User: An arginine on one of the target's helices touches both helices of my 72-residue minibinder. The target is a DUF86 domain-containing protein from Eubacteriales.

Target: MGTFGDALKKAGITGGDSRDYDRAKITAFTLEMKLYEMKDHIDSMKRIYRKYLNAEGTDRLDYRDSLANRFGYMVIAFQDIMESVMEAGGEIRKNEDISIRRAIGQFQSLFPEACENEEVDNAVTSMSDRNEIVHAYENYKGNMETVMENVENYAEGYDAVYDIIWEYCDRENLLKVT

Starting binder: SERRREIMRIYNRQSTVLEKMLDDLEEKIAEVDPDDPRYPEYAAMYESLLEAAVDLIELFFEELEELEEEEE

The predicted pose of the binder on its target:
Amino acid sequence: MGTFGDALKKAGITGGDSRDYDRAKITAFTLEMKLYEMKDHIDSMKRIYRKYLNAEGTDRLDYRDSLANRFGYMVIAFQDIMESVMEAGGEIRKNEDISIRRAIGQFQSLFPEACENEEVDNAVTSMSDRNEIVHAYENYKGNMETVMENVENYAEGYDAVYDIIWEYCDRENLLKVT
Amino acid sequence: SERRREIMRIYNRQSTVLEKMLDDLEEKIAEVDPDDPRYPEYAAMYESLLEAAVDLIELFFEELEELEEEEE
């Protein structure tokens, strides 16, 4: 790994080239931090789910709510990452926001063979369920059980989605200055 | 660790804001005629912001290294 470490060792580049190099370091660094955040949310989501399964009463409700929040945070991180990937590819303008549906579509377009695995495809498509979490809180009638089912059924799928994106970013030199 | 996760969140948030500011300034500079008398001011602002963003990255690695030494 060591993408930023390698860039720093090469920081002897001068002049206007030094400015471009430094700007590229910021883009690469920001993307790597987004990837770490997504992984952290996935790990937290899985940890909270295990606590939810063993909890009763009020604690179970607290873990359910915490899990729903962690799922939402993971989805936001995924959106942010796919936005960065699309910006790098010139498909959207810098700082353009995209819908979760468009982010899912981009993943499926980039990784069609990976999406032949049902667990991967179900994990990525389940990210649109974040909107149901928001509606559940706003109208008091939402069903948060969808989130629990997603985590139960697709936990390894979320890890796979993360690994696929990370490997793509590494392979395409998005995490280091070229 | 919980401290490591906090560091990651803080620096992710800060680097994201700085990158947005750099992007916005790049768009502004691209719209300004290089002969405009204010162009040097926009360029100076960009240089200062870029330097701050690079310093943020260096701070991140220093803080992460200190954390790893403490956790040994």

What surrounds that arginine?

Expert: The target's R23 lies near its charged R19, D22 and K94. Farther along come the nonpolar I26, F29 and M33, then the acidic E37 and D40. All structures and binding effects here are computed predictions, not measurements.

User: The binder's N12 touches target M33 and hydrogen-bonds to E37, while its V54 meets target D22. Does N12Y/V54L enhance affinity?

Expert: Yes, predicted affinity is enhanced, and this becomes the parent. Y12 lies against target M33, K34 and E37, and L54 also reaches I26. Both larger side chains probably bury more surface, though their shares can't be separated.

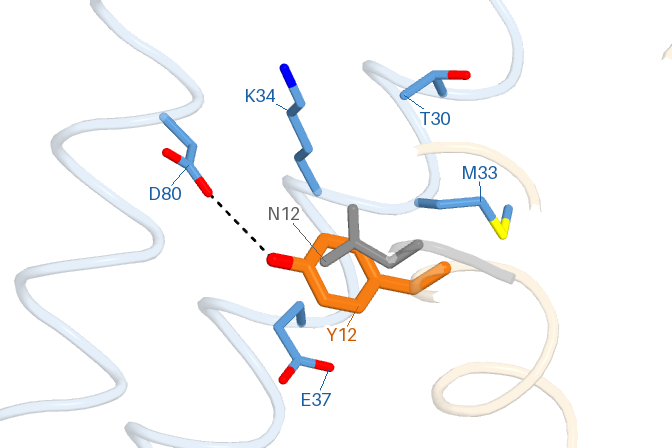
N12Y beside target M33, K34 and E37, with the old side chain gray, the new one orange and target residues blue. Only one of the repeated predictions is pictured each time, with dashes for its possible hydrogen bonds; the text goes by what most predictions agree on, which may be fewer bonds.

User: Binder M8 touches target Y36, L50 touches R19, D22, R23 and I26, and F60 touches F29 and M33. Is M8Q/L50I/F60Y likely to strengthen binding?

Expert: Yes, likely, so it is the new parent. Q8 and Y60 keep the same partners, and I50 gives up target R19. Binder R5 gains a salt bridge to target D43, and binder T16 meets K34. A subtly better fit may explain it.

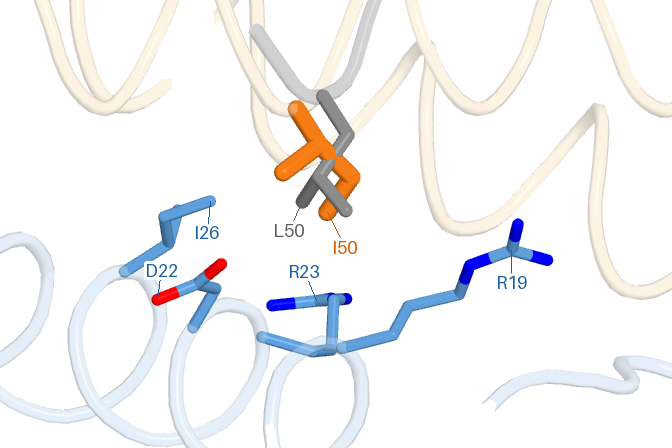
L50I among target R19, D22, R23 and I26.

User: Binder Y12 covers target M33, K34 and E37, and L54 covers D22 and I26. Is Y12S/L54A a good or bad idea?

Expert: Bad idea; predicted binding drops. S12 hydrogen-bonds to target E37 but loses K34, and A54 has no steady partner. The bond apparently can't repay the lost packing.

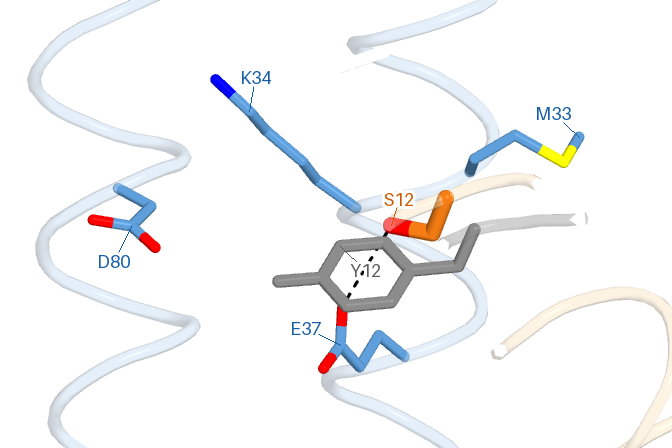
Y12S near target M33, K34 and E37.

User: On the binder's second helix, Y39 has no steady contact, Y46 grazes target R23, and E47 salt-bridges R19. Does Y39L/Y46W/E47L tighten or loosen binding?

Expert: Seemingly neither in the model, so the parent stays. L39 reaches target A7 and A11, W46 meets F4, L8 and R19, and L47 meets I13 and R19. The added nonpolar contact may merely offset the lost salt bridge.

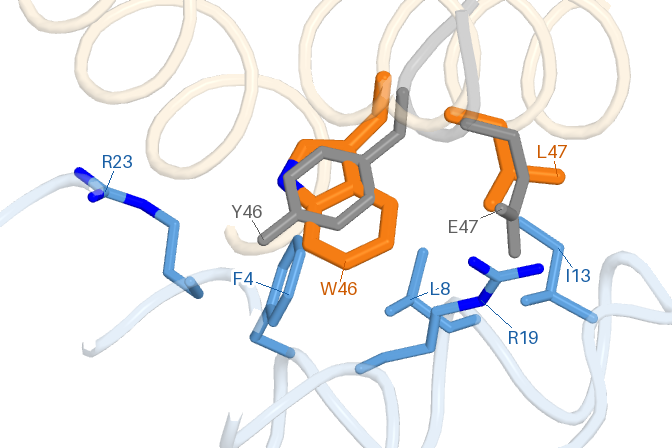
Y46W/E47L beside target F4, L8, I13 and R19.

User: Besides Y12 on its patch, binder E27 hydrogen-bonds to target N95 and I57 rests on I26 and F29. Is Y12K/E27D/I57Q stickier?

Expert: No, it is predicted to be less sticky. K12 forms salt bridges with target E37 and D80, and D27 with K94. Q57 bonds to the backbone of target K25 but loses I26. Exposed charge pairs may be worth less than nonpolar cover.

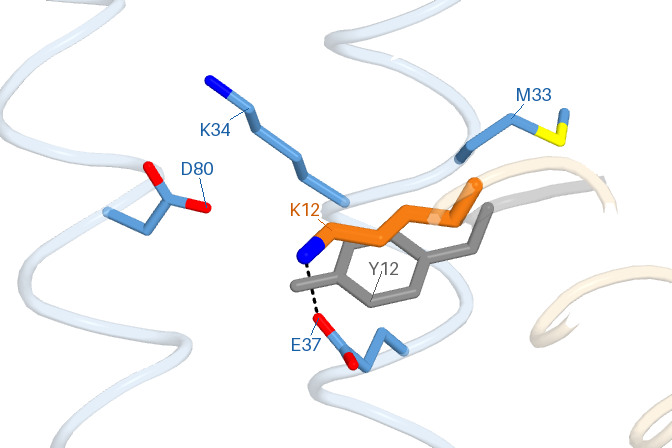
Y12K near target M33, K34, E37 and D80.

User: Binder L22 sits against target R23 and I26. Combined with changes at those same E27 and I57, does L22W/E27H/I57V weaken or strengthen association?

Expert: It weakens predicted association greatly, and the binder shifts. W22 now touches target A7, H27 has no steady partner, and V57 trades I26 for K25. Tryptophan may be too bulky for the original slot.

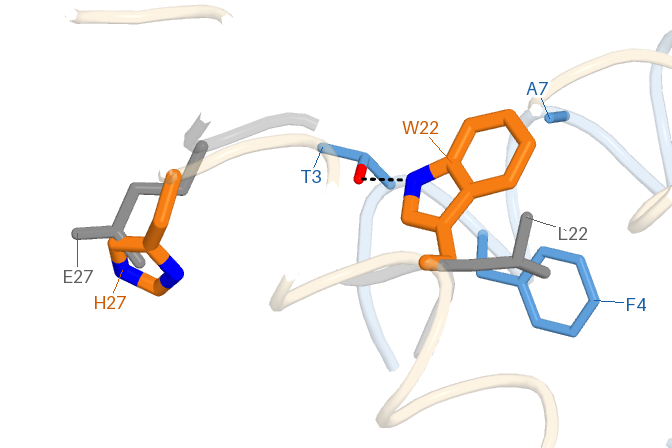
L22W/E27H near target T3, F4 and A7, with the old binder laid onto the new pose.

User: Binder L54 touches target D22 and I26, and Y60 touches F29 and M33. Does L54Y/Y60G show enhanced affinity?

Expert: No, predicted affinity is greatly diminished. The model cannot place the binder with confidence, so any reason is tentative. Tyrosine may crowd position 54, while glycine removes a ring and tends to destabilize helices.

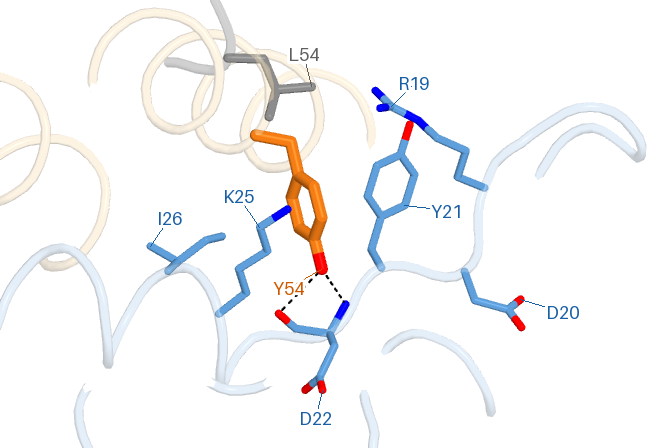
L54Y near target D22, K25 and I26.

User: Binder E26 salt-bridges target R23 and K94, E27 bonds to N95, and Y60 covers F29 and M33. Is E26Q/E27D/Y60R likely to strengthen binding?

Expert: No, it probably weakens it a great deal. Q26 only hydrogen-bonds to target R23, D27 pairs with K94, and R60 finds no steady contact. Binder E19 also loses its salt bridge to R23. Both the uncovered nonpolar patch and the weaker charge pairing could contribute.

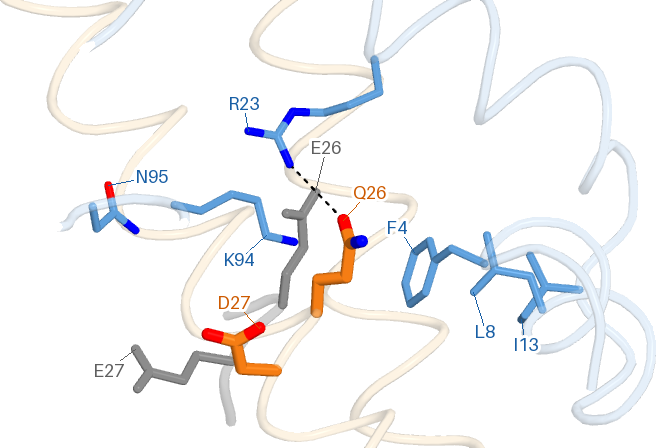
E26Q/E27D near target R23, K94 and N95.

User: Binder Q8 rests on target Y36, Y12 on M33, K34 and E37, and L54 on D22 and I26. Good idea or bad idea, Q8E/Y12T/L54S?

Expert: Bad idea; modelled binding drops steeply. E8 moves to target M33, T12 touches M33 and K34 but loses E37, and S54 only grazes D22. Small polar residues probably leave gaps at 12 and 54.

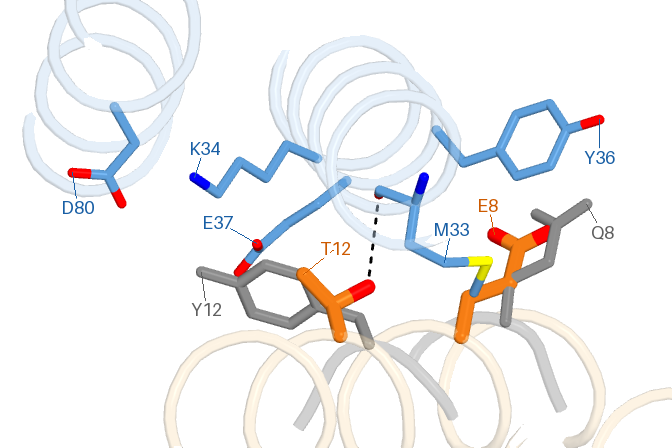
Y12T and Q8E beside target M33, K34, Y36 and E37.

User: Binder R5 salt-bridges target D40 and D43. Binder D23 pairs with target R23, and E26 with R23 and K94. Does R5Q/D23I/E26D tighten or loosen things?

Expert: Binding is loosened, going by the prediction. Q5 and D26 barely reach the target, and I23 lies against its K94 and N95. The lost salt bridges are the likely cost; aspartate keeps the charge at 26 but seems too short.

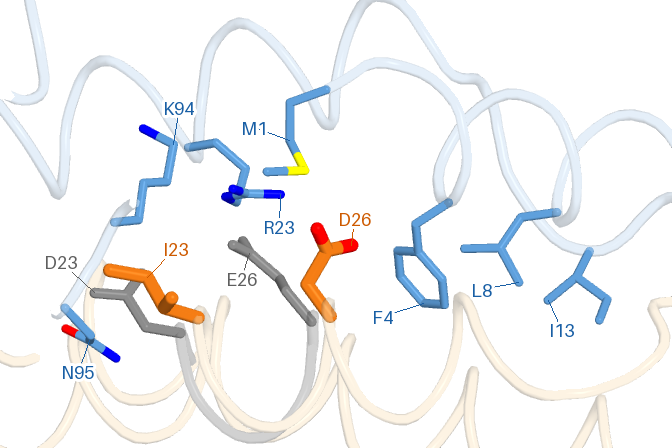
D23I/E26D near target R23, K94 and N95.

User: With binder R5 and E26 in those salt bridges and L54 on target D22 and I26, is R5Y/E26N/L54H stickier?

Expert: No, likely far less sticky in the model. Y5 touches target K39 and D40 and hydrogen-bonds to D43, N26 has no steady partner, and H54 keeps only D22. Charge pairing and I26 packing suffer together, which plausibly explains the fall.

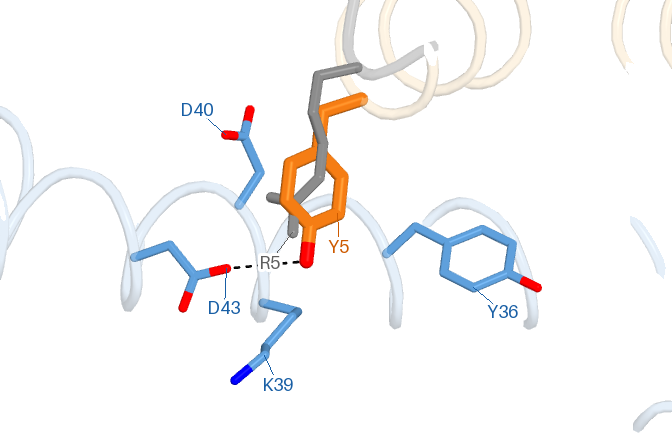
R5Y among target Y36, K39, D40 and D43.

User: Binder S15 touches target F29 and hydrogen-bonds to T30, while Q8 meets Y36 and Y12 covers M33, K34 and E37. Does Q8N/Y12F/S15A weaken or strengthen association?

Expert: It is predicted to weaken it sharply. F12 keeps the tyrosine's partners, N8 only brushes the target, and A15 loses the T30 bond. Shorter reach or either missing hydroxyl could matter, but these modest contact changes don't explain so large a drop.

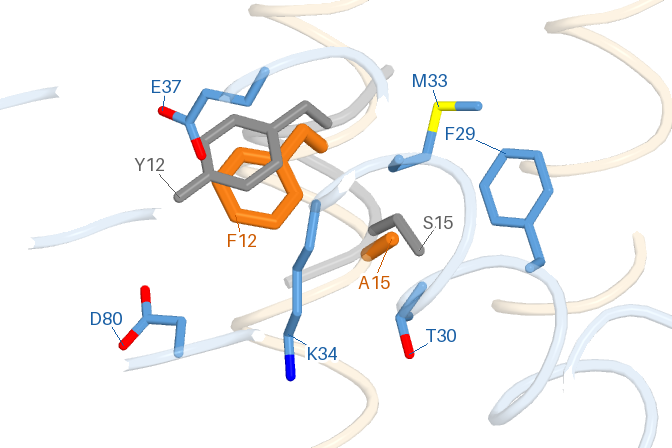
Y12F/S15A near target F29, T30, M33, K34 and E37.

User: Binder Y11 grazes target F29 and M33, next to Y12 on its patch. Binder E19 salt-bridges target R23, bonds to T27 and touches T30. Does Y11H/Y12L/E19D enhance affinity?

Expert: No, computed affinity is much diminished. H11 has no steady contact, yet L12 and D19 keep their predecessors' partners, so contacts explain little. Losing the tyrosines may change the fit.

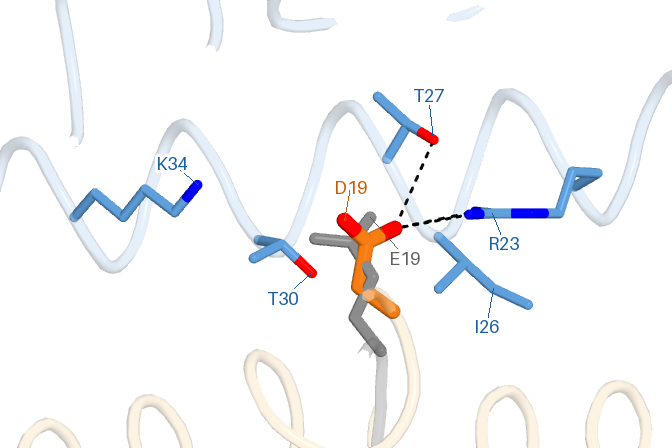
E19D beside target R23, T27 and T30.

User: Binder I29 and A30 have no steady target contact, unlike E19 with R23, T27 and T30. Is E19D/I29R/A30S likely to strengthen binding?

Expert: No, it is probably neutral, and the parent stays. D19 keeps the salt bridge to target R23, while R29 and S30 remain unengaged. Aspartate seems tolerated, which points to Y11H or Y12L in the previous design.

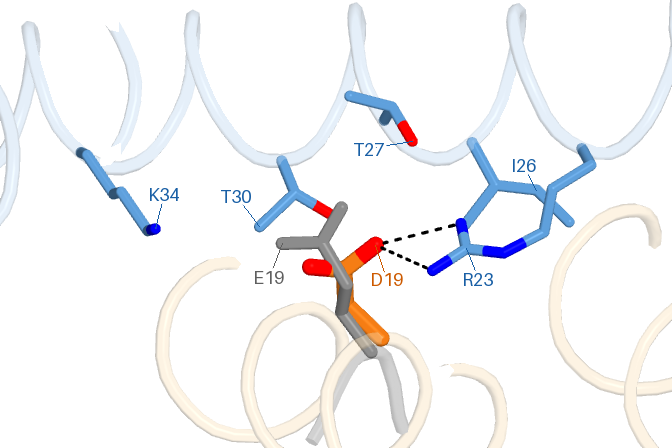
E19D near target R23, I26, T27 and T30.

User: Starting from the same binder E19 contacts and unengaged A30, is E19S/A30V a good or bad idea?

Expert: Neither, really; predicted binding holds steady, so the parent is unchanged. S19 hydrogen-bonds to target R23 through a backbone atom and to T30, and V30 stays clear. The salt bridge appears dispensable, perhaps because binder D23 and E26 also pair with R23.

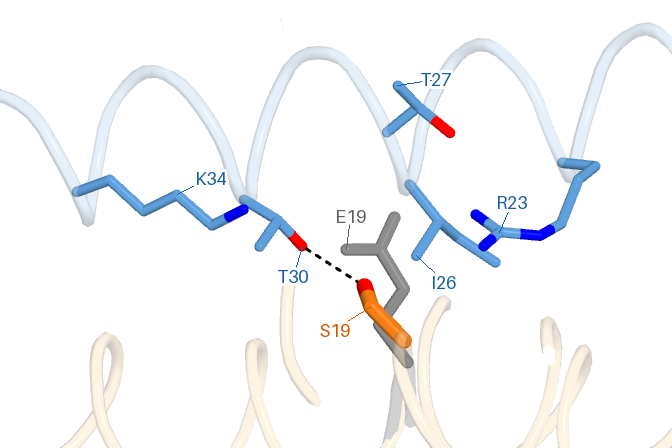
E19S near target R23, T27 and T30.

User: Binder K20 only brushes target N95, and Y12 covers M33, K34 and E37. With Y12A/K20S, is binding tightened or loosened?

Expert: Loosened, by the look of the prediction. A12 still touches target M33 and E37 but loses K34, and S20 gains a backbone hydrogen bond with N95. The missing ring is the likelier cause.

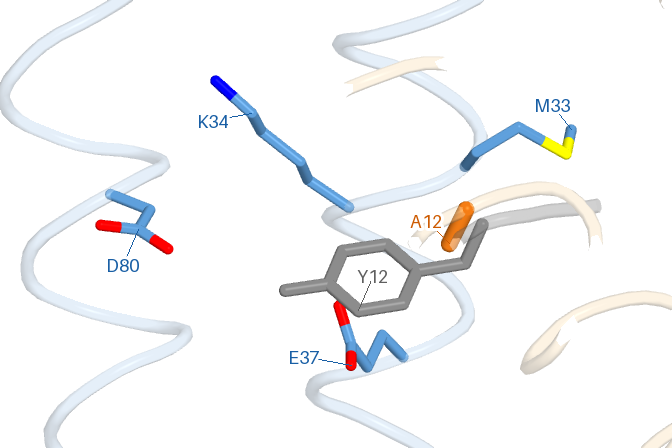
Y12A beside target M33, K34 and E37.

User: Binder D23 salt-bridges target R23, and P34, in the binder's loop, has no steady contact. Is D23N/P34E stickier?

Expert: No, predicted binding is about unchanged, and the parent stays. N23 hydrogen-bonds to target R23 and N95 and touches K94, while E34 meets K10. These contacts may stand in for the charge pair.

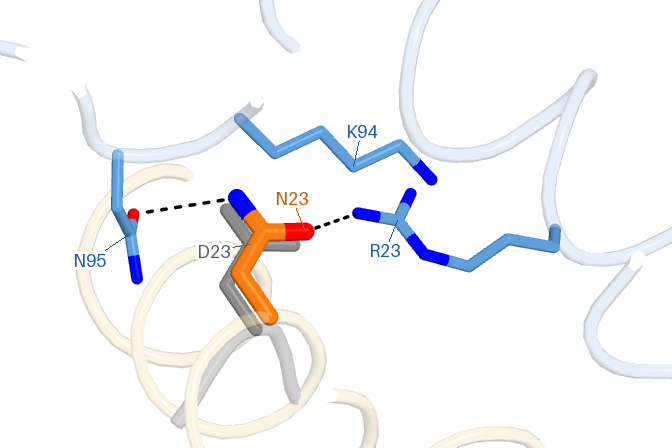
D23N among target R23, K94 and N95.

User: Binder Y46 grazes target R23, L54 touches D22 and I26, and I57 touches I26 and F29. Does Y46F/L54R/I57L weaken or strengthen association?

Expert: It weakens modelled association greatly. F46 meets target F4 and R19, and L57 keeps its partners and adds K25. R54 salt-bridges target D22, but it and binder I50 both lose I26. A charge pair again seems a poor substitute for packing.

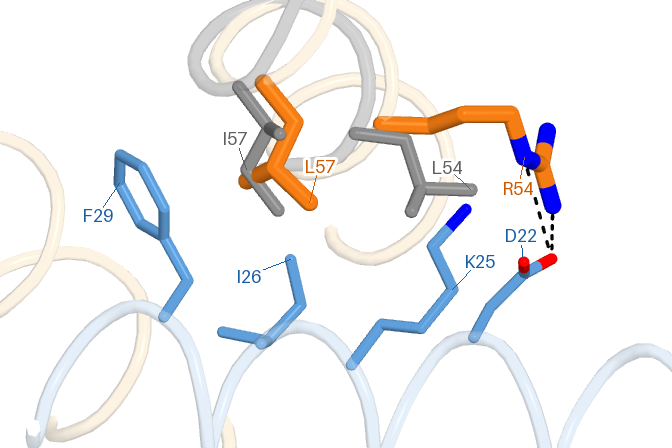
I57L and L54R near target D22, K25, I26 and F29.

User: Which design comes out best overall?

Expert: The parent carrying M8Q/N12Y/L50I/V54L/F60Y. It is predicted to bind far better than the start, with a confidently modelled interface.

Final binder: SERRREIQRIYYRQSTVLEKMLDDLEEKIAEVDPDDPRYPEYAAMYESLIEAALDLIELYFEELEELEEEEE

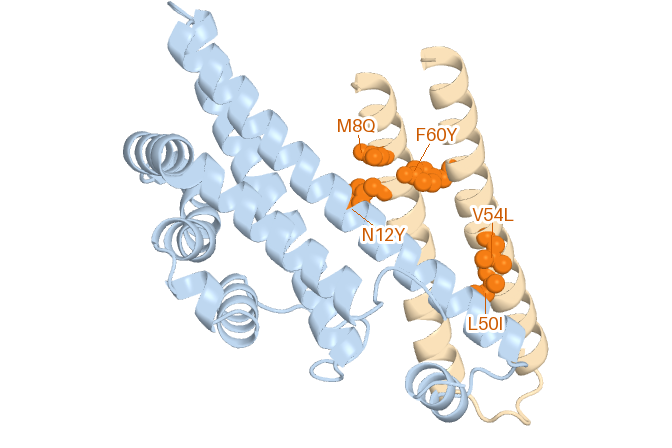
The final complex, with the target pale blue, the binder pale orange and side chains that differ from the start as orange spheres.

User: What does this target want from a binder?

Expert: The predictions favor close packing over the target's I26, F29 and M33. That means medium aliphatic side chains at binder positions 22, 50, 54 and 57, an aromatic at 60, and tyrosine at 12 across target M33, K34 and E37. Around that core, they favor binder R5 against target D40 and D43, E26 reaching R23 and K94, and retaining Q8, Y11 and S15. Binder positions 19 and 23 accept some neutral hydrogen-bonding residues, and extra nonpolar contact from 39, 46 and 47 brings no net predicted gain.

They argue against shrinking binder position 12, putting small, charged or aromatic residues at 54, removing the ring at 60, or placing tryptophan at 22. Since every design combines mutations, each single-position preference is an inference, but trading packing for salt bridges repeatedly lowers predicted binding.